The target is a thiol-disulfide isomerase from Bacteroidota, possibly one domain of it: MKLLFLFILAGSNLLFADWHPDFESARKLAKENGKYILLNFSGSDWCAPCIKLRQEVFDSKDFEQLAHNSLELYDADFPRKKKNQLSKELQESNDALAEKYNPLGKFPYTVILTADGKVVKAWEGYPDNNSALFIDQLKSVCDVKRP
The starting binder, a 94-residue minibinder, is: MEEIRKVARRVFRKFIIFLNEHQDEDPEKAYEIIFKEFEELLKKVKTLEDFLEMREIAKEFLEYYEKKNSAFGYLFRSLYRILEEAIEEKEKRQ

Computed backbone of the complex, before any changes:
Amino acid sequence: MKLLFLFILAGSNLLFADWHPDFESARKLAKENGKYILLNFSGSDWCAPCIKLRQEVFDSKDFEQLAHNSLELYDADFPRKKKNQLSKELQESNDALAEKYNPLGKFPYTVILTADGKVVKAWEGYPDNNSALFIDQLKSVCDVKRP
Amino acid sequence: MEEIRKVARRVFRKFIIFLNEHQDEDPEKAYEIIFKEFEELLKKVKTLEDFLEMREIAKEFLEYYEKKNSAFGYLFRSLYRILEEAIEEKEKRQ
Repeated sequence: MKLLFLFILAGSNLLFADWHPDFESARKLAKENGKYILLNFSGSDWCAPCIKLRQEVFDSKDFEQLAHNSLELYDADFPRKKKNQLSKELQESNDALAEKYNPLGKFPYTVILTADGKVVKAWEGYPDNNSALFIDQLKSVCDVKRP
Repeated sequence: MEEIRKVARRVFRKFIIFLNEHQDEDPEKAYEIIFKEFEELLKKVKTLEDFLEMREIAKEFLEYYEKKNSAFGYLFRSLYRILEEAIEEKEKRQ
């Protein structure tokens, strides 16, 4: 019983979507594979709706499957705690992304981009706190034939 | 001109993050820190044109956050008012 439970927990950790360590990695692979980029703006240690969106949508099996097939993922995080601070290079990169795609500083803010950086669709906040709705909207964008 | 617009947006995004961190603890103190930091920044702004550009950026944030009925509406209205006073003072000296 106890060993079987531990094995199941280890297995479930392998179901999370793969987030790129930097935006250029996501952009490069999106271009190579003909995928969109999902760019998320978050405050991982202070933004309650960002944390809820992560837990209910981005950590779900349905999202993992969608992302595996259709998206390259990057989370532009803006943490507040010293222990969570990003490298200076990543902080500057995330600030440049915010200047371009989230100039008004919305959190959470989720953007679908083409590989060359054109905005396809954006979402402010966590719409209706409804994970099924948000995932359906993401699927609808990813199913549309690219120009 | 483009540089001052980017600086203003960056500063305002930092104020959003700072206020989100600290508003539940002591909101009056958080605003006091923000307004003091903003006034110190404005001492480094040299031209009327740069003040006018910063005001336009503050107006963009104000219009968005007031429409959302957000606590940040008060923040950006206050920063806009601080900029209005600075512009008026600069115009009197020209």
Every structure and every outcome described here comes from a computational model, not from an experiment.

## Arg13 to Asn

Tighter or looser predicted binding after Arg13 to Asn? Much looser, so the starting design stays as the reference, the best candidate so far against which each new one is judged. Arg13 sits on the binder's helix 1. It forms a salt bridge with the target's Glu99, hydrogen-bonds to the backbone of Pro103, and lies against Ala98 and Gly105. With Asn13, the model no longer places the side chain with confidence. The likely reason is charge: Asn is neutral and shorter, so it cannot replace the salt bridge.

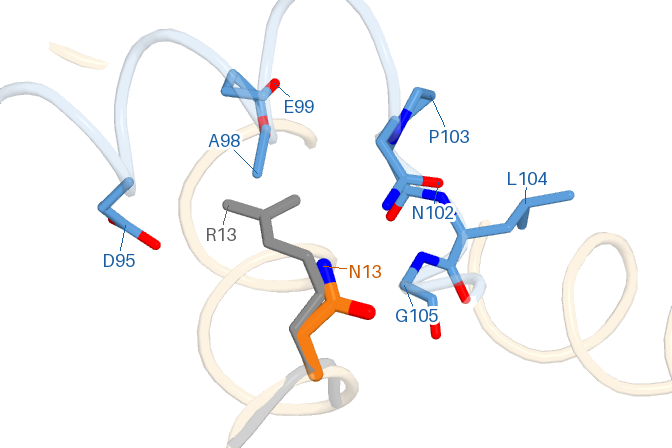
Arg13 (gray) and Asn13 (orange), with the variant laid onto the earlier design's pose, near the target's Asp95, Ala98, Glu99, Asn102, Pro103, Leu104 and Gly105 (blue). These views use one predicted model apiece and draw its polar contacts as dashes; the text counts only contacts that most of the models share.

## Ile16 to Met

Is the Ile16 to Met candidate worth pursuing for binding? No, it is predicted to bind far worse, and the reference is unchanged. Position 16, also on helix 1, only grazes the target's Leu104 and Gly105, and Met16 does the same. The visible losses are elsewhere: the binder's Arg9 gives up its salt bridge with Glu99, and Lys68 gives up its own with Glu124. Losing two charge pairs may account for much of the drop, though the contacts don't show why this substitution would cause it.

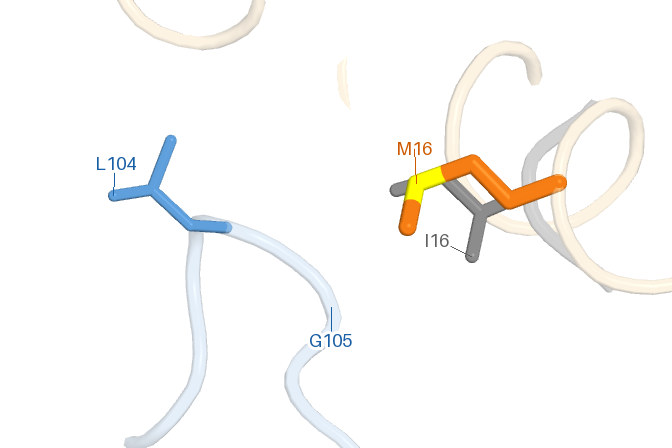
Ile16 to Met, beside the target's Leu104 and Gly105.

## Phe61 to Trp

Does the Phe61 to Trp candidate retain less predicted affinity for the target than the reference? Yes, far less, and it is set aside. Phe61, on helix 3, rests against the target's Leu104. Trp61 reaches more: it touches Pro103, Leu104 and Gly105 and hydrogen-bonds to the backbone of Pro103. Meanwhile Arg9 and Arg13 both lose their salt bridges with Glu99, while Arg10 gains one there and Arg13 now packs against Phe78 and Phe107. Trp is larger than Phe, and its extra bulk may disturb the charged contacts around Glu99.

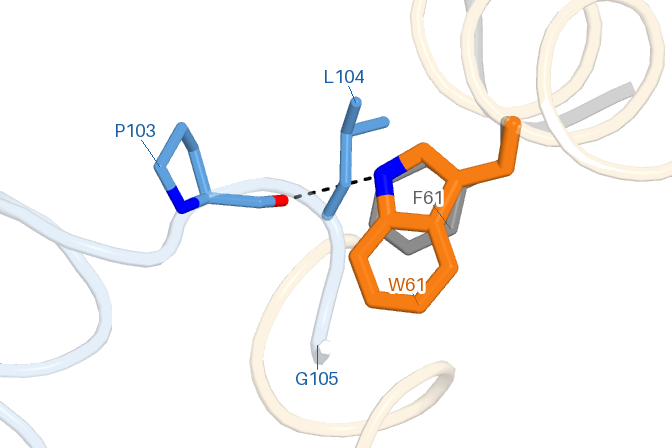
Phe61 to Trp, beside the target's Pro103, Leu104 and Gly105.

## Ile16 to Tyr

What's the predicted binding verdict on Ile16 to Tyr? Strongly unfavorable: binding becomes much weaker, and the reference stands. Where Ile16 made only slight contact with Leu104 and Gly105, Tyr16 packs against the target's Trp46 and Phe107. Its neighbor Ile17 loses its own contact with Phe107. One plausible reading is that the bulky ring takes space Ile17 was using, so the new contact comes partly at the expense of an old one.

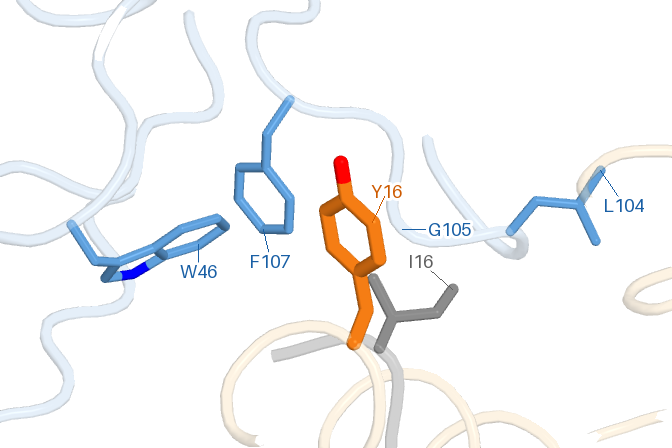
Ile16 to Tyr, beside the target's Trp46, Leu104, Gly105 and Phe107.

## Met54 to Val

What consequence does Met54 to Val have for the binder's hold on the target? Predicted binding becomes stronger, and this candidate becomes the new reference. Residue 54 lies on helix 3 and has no steady contact with the target, either as Met or as Val. At the interface, the binder's Glu21 now packs on Trp46, and its Glu2 no longer sits close to the like-charged Glu99. These are small changes, and they don't clearly explain the gain.

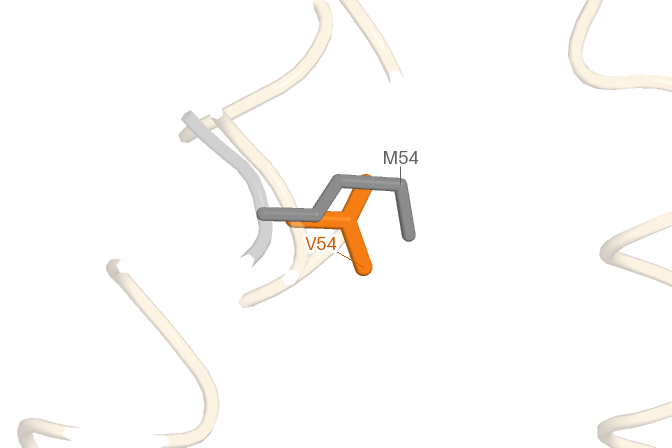
Met54 to Val, with no target residue close enough to be drawn.

## Ile16 to Leu

Does the Ile16 to Leu candidate outperform the reference at binding? No, it is predicted to underperform, and it is not carried forward. Leu has the same size and greasiness as Ile, differing only in where the side chain branches. Leu16 grazes Leu104 and Gly105 just as Ile16 does, and no other contact changes. The contacts offer no explanation for the loss.

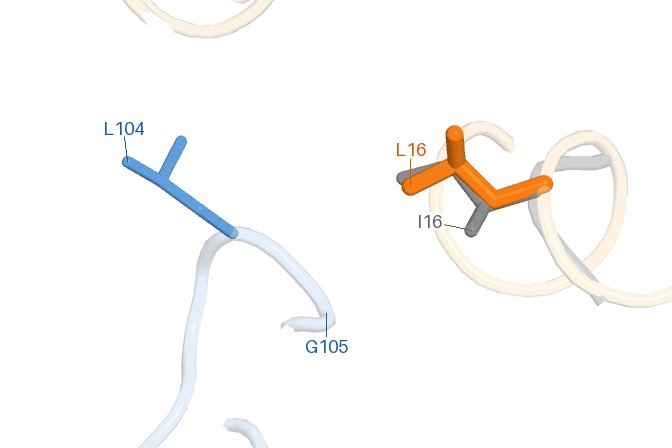
Ile16 to Leu, beside the target's Leu104 and Gly105.

## Phe61 to Met

Tighter or looser predicted binding after Phe61 to Met? Much looser, so the reference keeps Phe61. Met61 still packs on the target's Leu104, but the binder's arginines rearrange. Arg9 and Arg13 lose their salt bridges with Glu99, and Arg13 also loses its hydrogen bond to the backbone of Pro103. In exchange, Arg13 pairs with Asp95 and touches Phe78, while Arg9 packs on Pro103. Met is flexible and lacks an aromatic ring, so it may support this region less well than Phe.

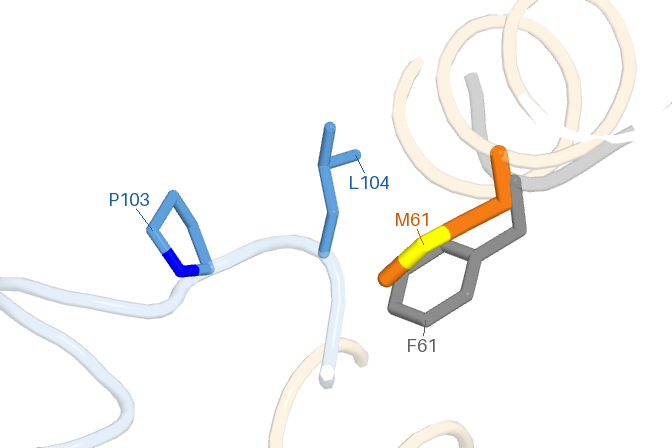
Phe61 to Met, beside the target's Pro103 and Leu104.

## Arg13 to Val

Is the Arg13 to Val candidate worth pursuing for binding? No, it is predicted to bind far worse, and Arg13 stays. In the reference, Arg13 packs on Ala98, Pro103 and Gly105, pairs with Glu99 and hydrogen-bonds to the backbone of Pro103. The model finds no reliable placement for Val13. Val has neither charge nor hydrogen-bonding groups in its side chain, so it can supply none of Arg13's polar contacts, which probably explains the result.

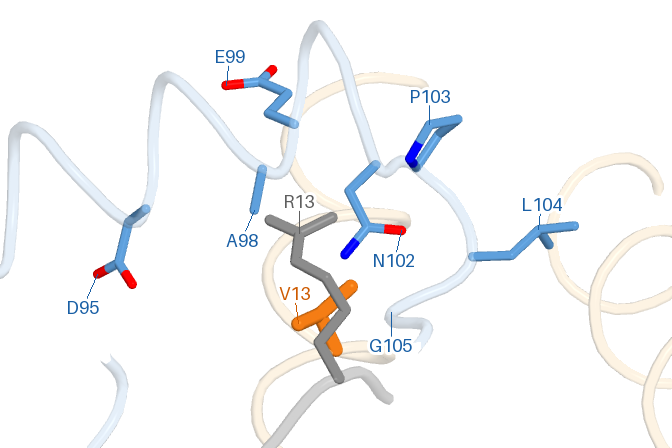
Arg13 to Val, near the target's Asp95, Ala98, Glu99, Asn102, Pro103, Leu104 and Gly105.

## Lys14 to Tyr

Does the Lys14 to Tyr candidate retain less predicted affinity than the reference? No, it holds more, and it becomes the new reference. Lys14, on helix 1, makes no steady contact with the target. Tyr14 hydrogen-bonds to Gln91 and Asp95 and packs on Asp95, where the binder's Arg10 now packs too. Tyr combines a broad ring with a polar hydroxyl, which plausibly suits this polar patch.

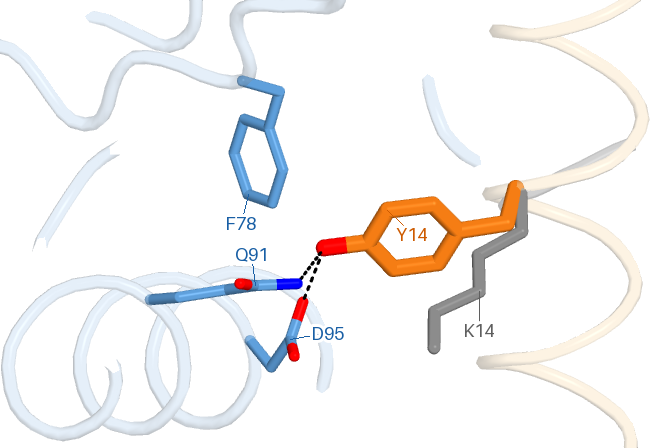
Lys14 to Tyr, beside the target's Phe78, Gln91 and Asp95.

## His22 to Glu

What's the predicted binding verdict on His22 to Glu? Indifferent: there is no real change, and the reference keeps His22. This helix 1 residue has no steady target contact, and Glu22 comes only loosely near Trp46. More surprisingly, Tyr14 loses its contacts with Gln91 and Asp95, yet the prediction hardly moves. The contacts don't explain that, and it is a caution against crediting Tyr14's hydrogen bonds with too much.

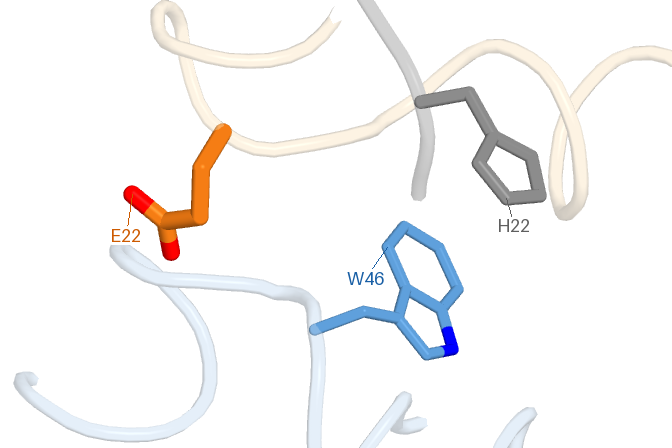
His22 to Glu, with the old binder laid onto the new pose, beside the target's Trp46.

## Tyr65 to Trp

What consequence does Tyr65 to Trp have for binding to the target? Predicted binding becomes stronger, and this candidate is the new reference. Tyr65, on helix 3, hydrogen-bonds to the backbone of Leu104 and Gly105. Trp65 keeps the bond to Leu104, drops the one to Gly105, and packs on Lys106. The binder's Ile16 now packs on Gly105 as well. The larger aromatic surface lying against Lys106 may outweigh the lost hydrogen bond.

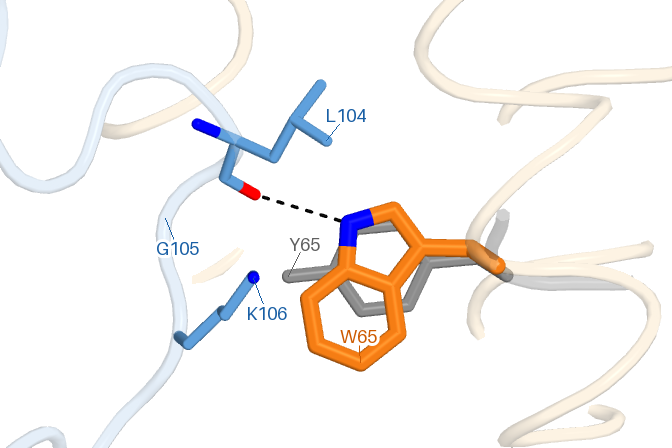
Tyr65 to Trp, beside the target's Leu104, Gly105 and Lys106.

## Phe61 to Ile

Does the Phe61 to Ile candidate outperform the reference at binding? No, it is predicted to fall far short, and Phe61 remains. Ile61 still packs on Leu104, but Arg9 and Arg13 lose their salt bridges with Glu99, and Arg13 loses its hydrogen bond to the backbone of Pro103. Arg9 picks up contacts with Pro103, and Arg10 a salt bridge with Asp95. Ile is smaller than Phe and not aromatic, so it may fill this spot too poorly to keep the surroundings in place.

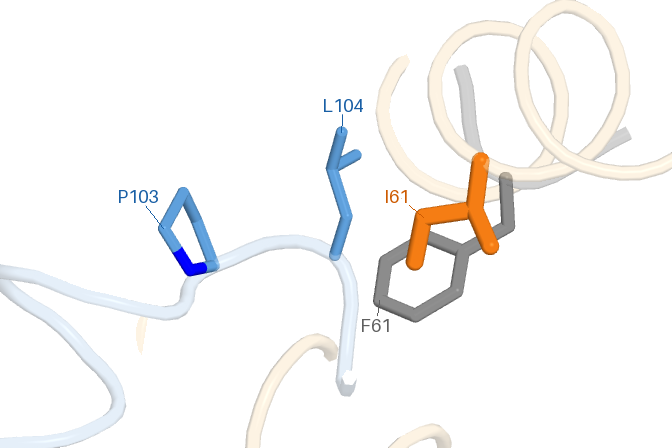
Phe61 to Ile, beside the target's Pro103 and Leu104.

## Arg10 to Lys

Tighter or looser predicted binding after Arg10 to Lys? Neither, really, and the reference keeps Arg10. This helix 1 residue packs on the target's Asp95. Lys10 does the same and adds a salt bridge with it. Both side chains are long and positively charged, which probably explains why the swap matters so little.

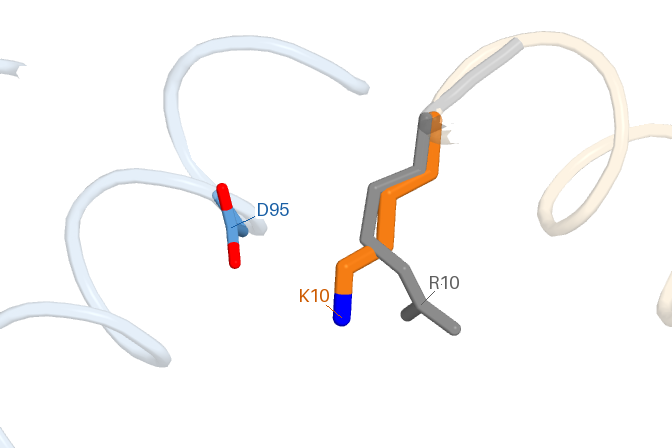
Arg10 to Lys, beside the target's Asp95.

## Ile17 to Trp

Is the Ile17 to Trp candidate worth pursuing for binding? No, it is predicted to bind far worse, and Ile17 stays. On helix 1, Ile17 packs among the target's Trp46, Phe78, Arg80 and Phe107. The model cannot settle Trp17 in a confident position. Trp is much larger than Ile, so it probably doesn't fit the space between these residues.

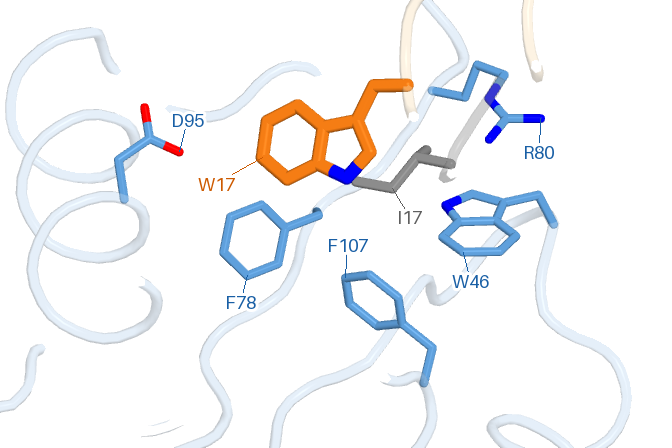
Ile17 to Trp, near the target's Trp46, Phe78, Arg80, Asp95 and Phe107.

## Asn20 to Gln

Does the Asn20 to Gln candidate retain less predicted affinity than the reference? No, it retains about the same, and it isn't carried forward. Asn20, on helix 1, packs on the target's Trp46, and so does Gln20. Ile16 loses its contact with Gly105, with no visible penalty. Gln has the same amide group on a slightly longer chain, so a near-even result is reasonable.

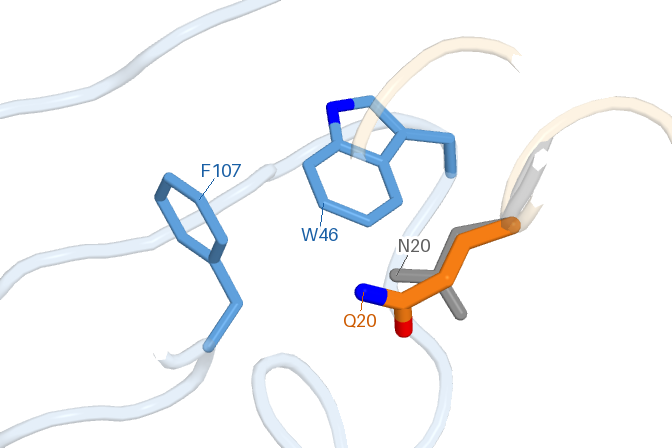
Asn20 to Gln, beside the target's Trp46 and Phe107.

## The final design

The best candidate combines Met54 to Val, Lys14 to Tyr and Tyr65 to Trp, and is predicted to bind far better than the starting design: MEEIRKVARRVFRYFIIFLNEHQDEDPEKAYEIIFKEFEELLKKVKTLEDFLEVREIAKEFLEYWEKKNSAFGYLFRSLYRILEEAIEEKEKRQ

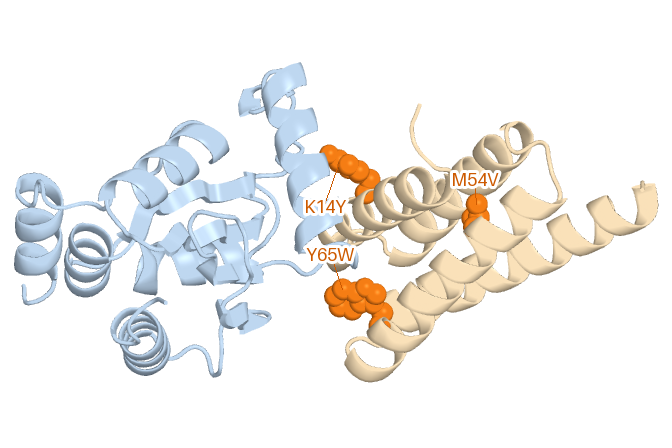
The whole final complex, with the target in pale blue, the binder in pale orange, and the side chains that differ from the start as orange spheres.

## What this target wants from a binder

The predictions favor a positive charge facing Glu99. Arg13 is the clearest case, since neither Asn nor Val can stand in for it. Near Asp95, position 10 accepts either Arg or Lys, and Tyr is favored at 14, though how much its hydrogen bonds contribute is uncertain.

Among the target's Trp46, Phe78, Arg80 and Phe107, the predictions favor a compact, greasy Ile17 over a bulky Trp. Ile16 is also best left alone: Met, Tyr and Leu are all predicted to be worse there, for reasons the contacts only partly show. Against Leu104, Phe61 is preferred to Trp, Met and Ile. Each of those keeps the Leu104 contact but loses salt bridges with Glu99, so touching the right residue is not enough. At 65, Trp is favored over Tyr, beside Leu104 and Lys106.

Position 20 tolerates Asn or Gln against Trp46, and position 22 tolerates His or Glu. Val54 helps in the predictions without touching the target, so distant positions can matter too. What to avoid, on this evidence, is removing the charge at 13, forcing bulk in at 16 or 17, or replacing Phe61.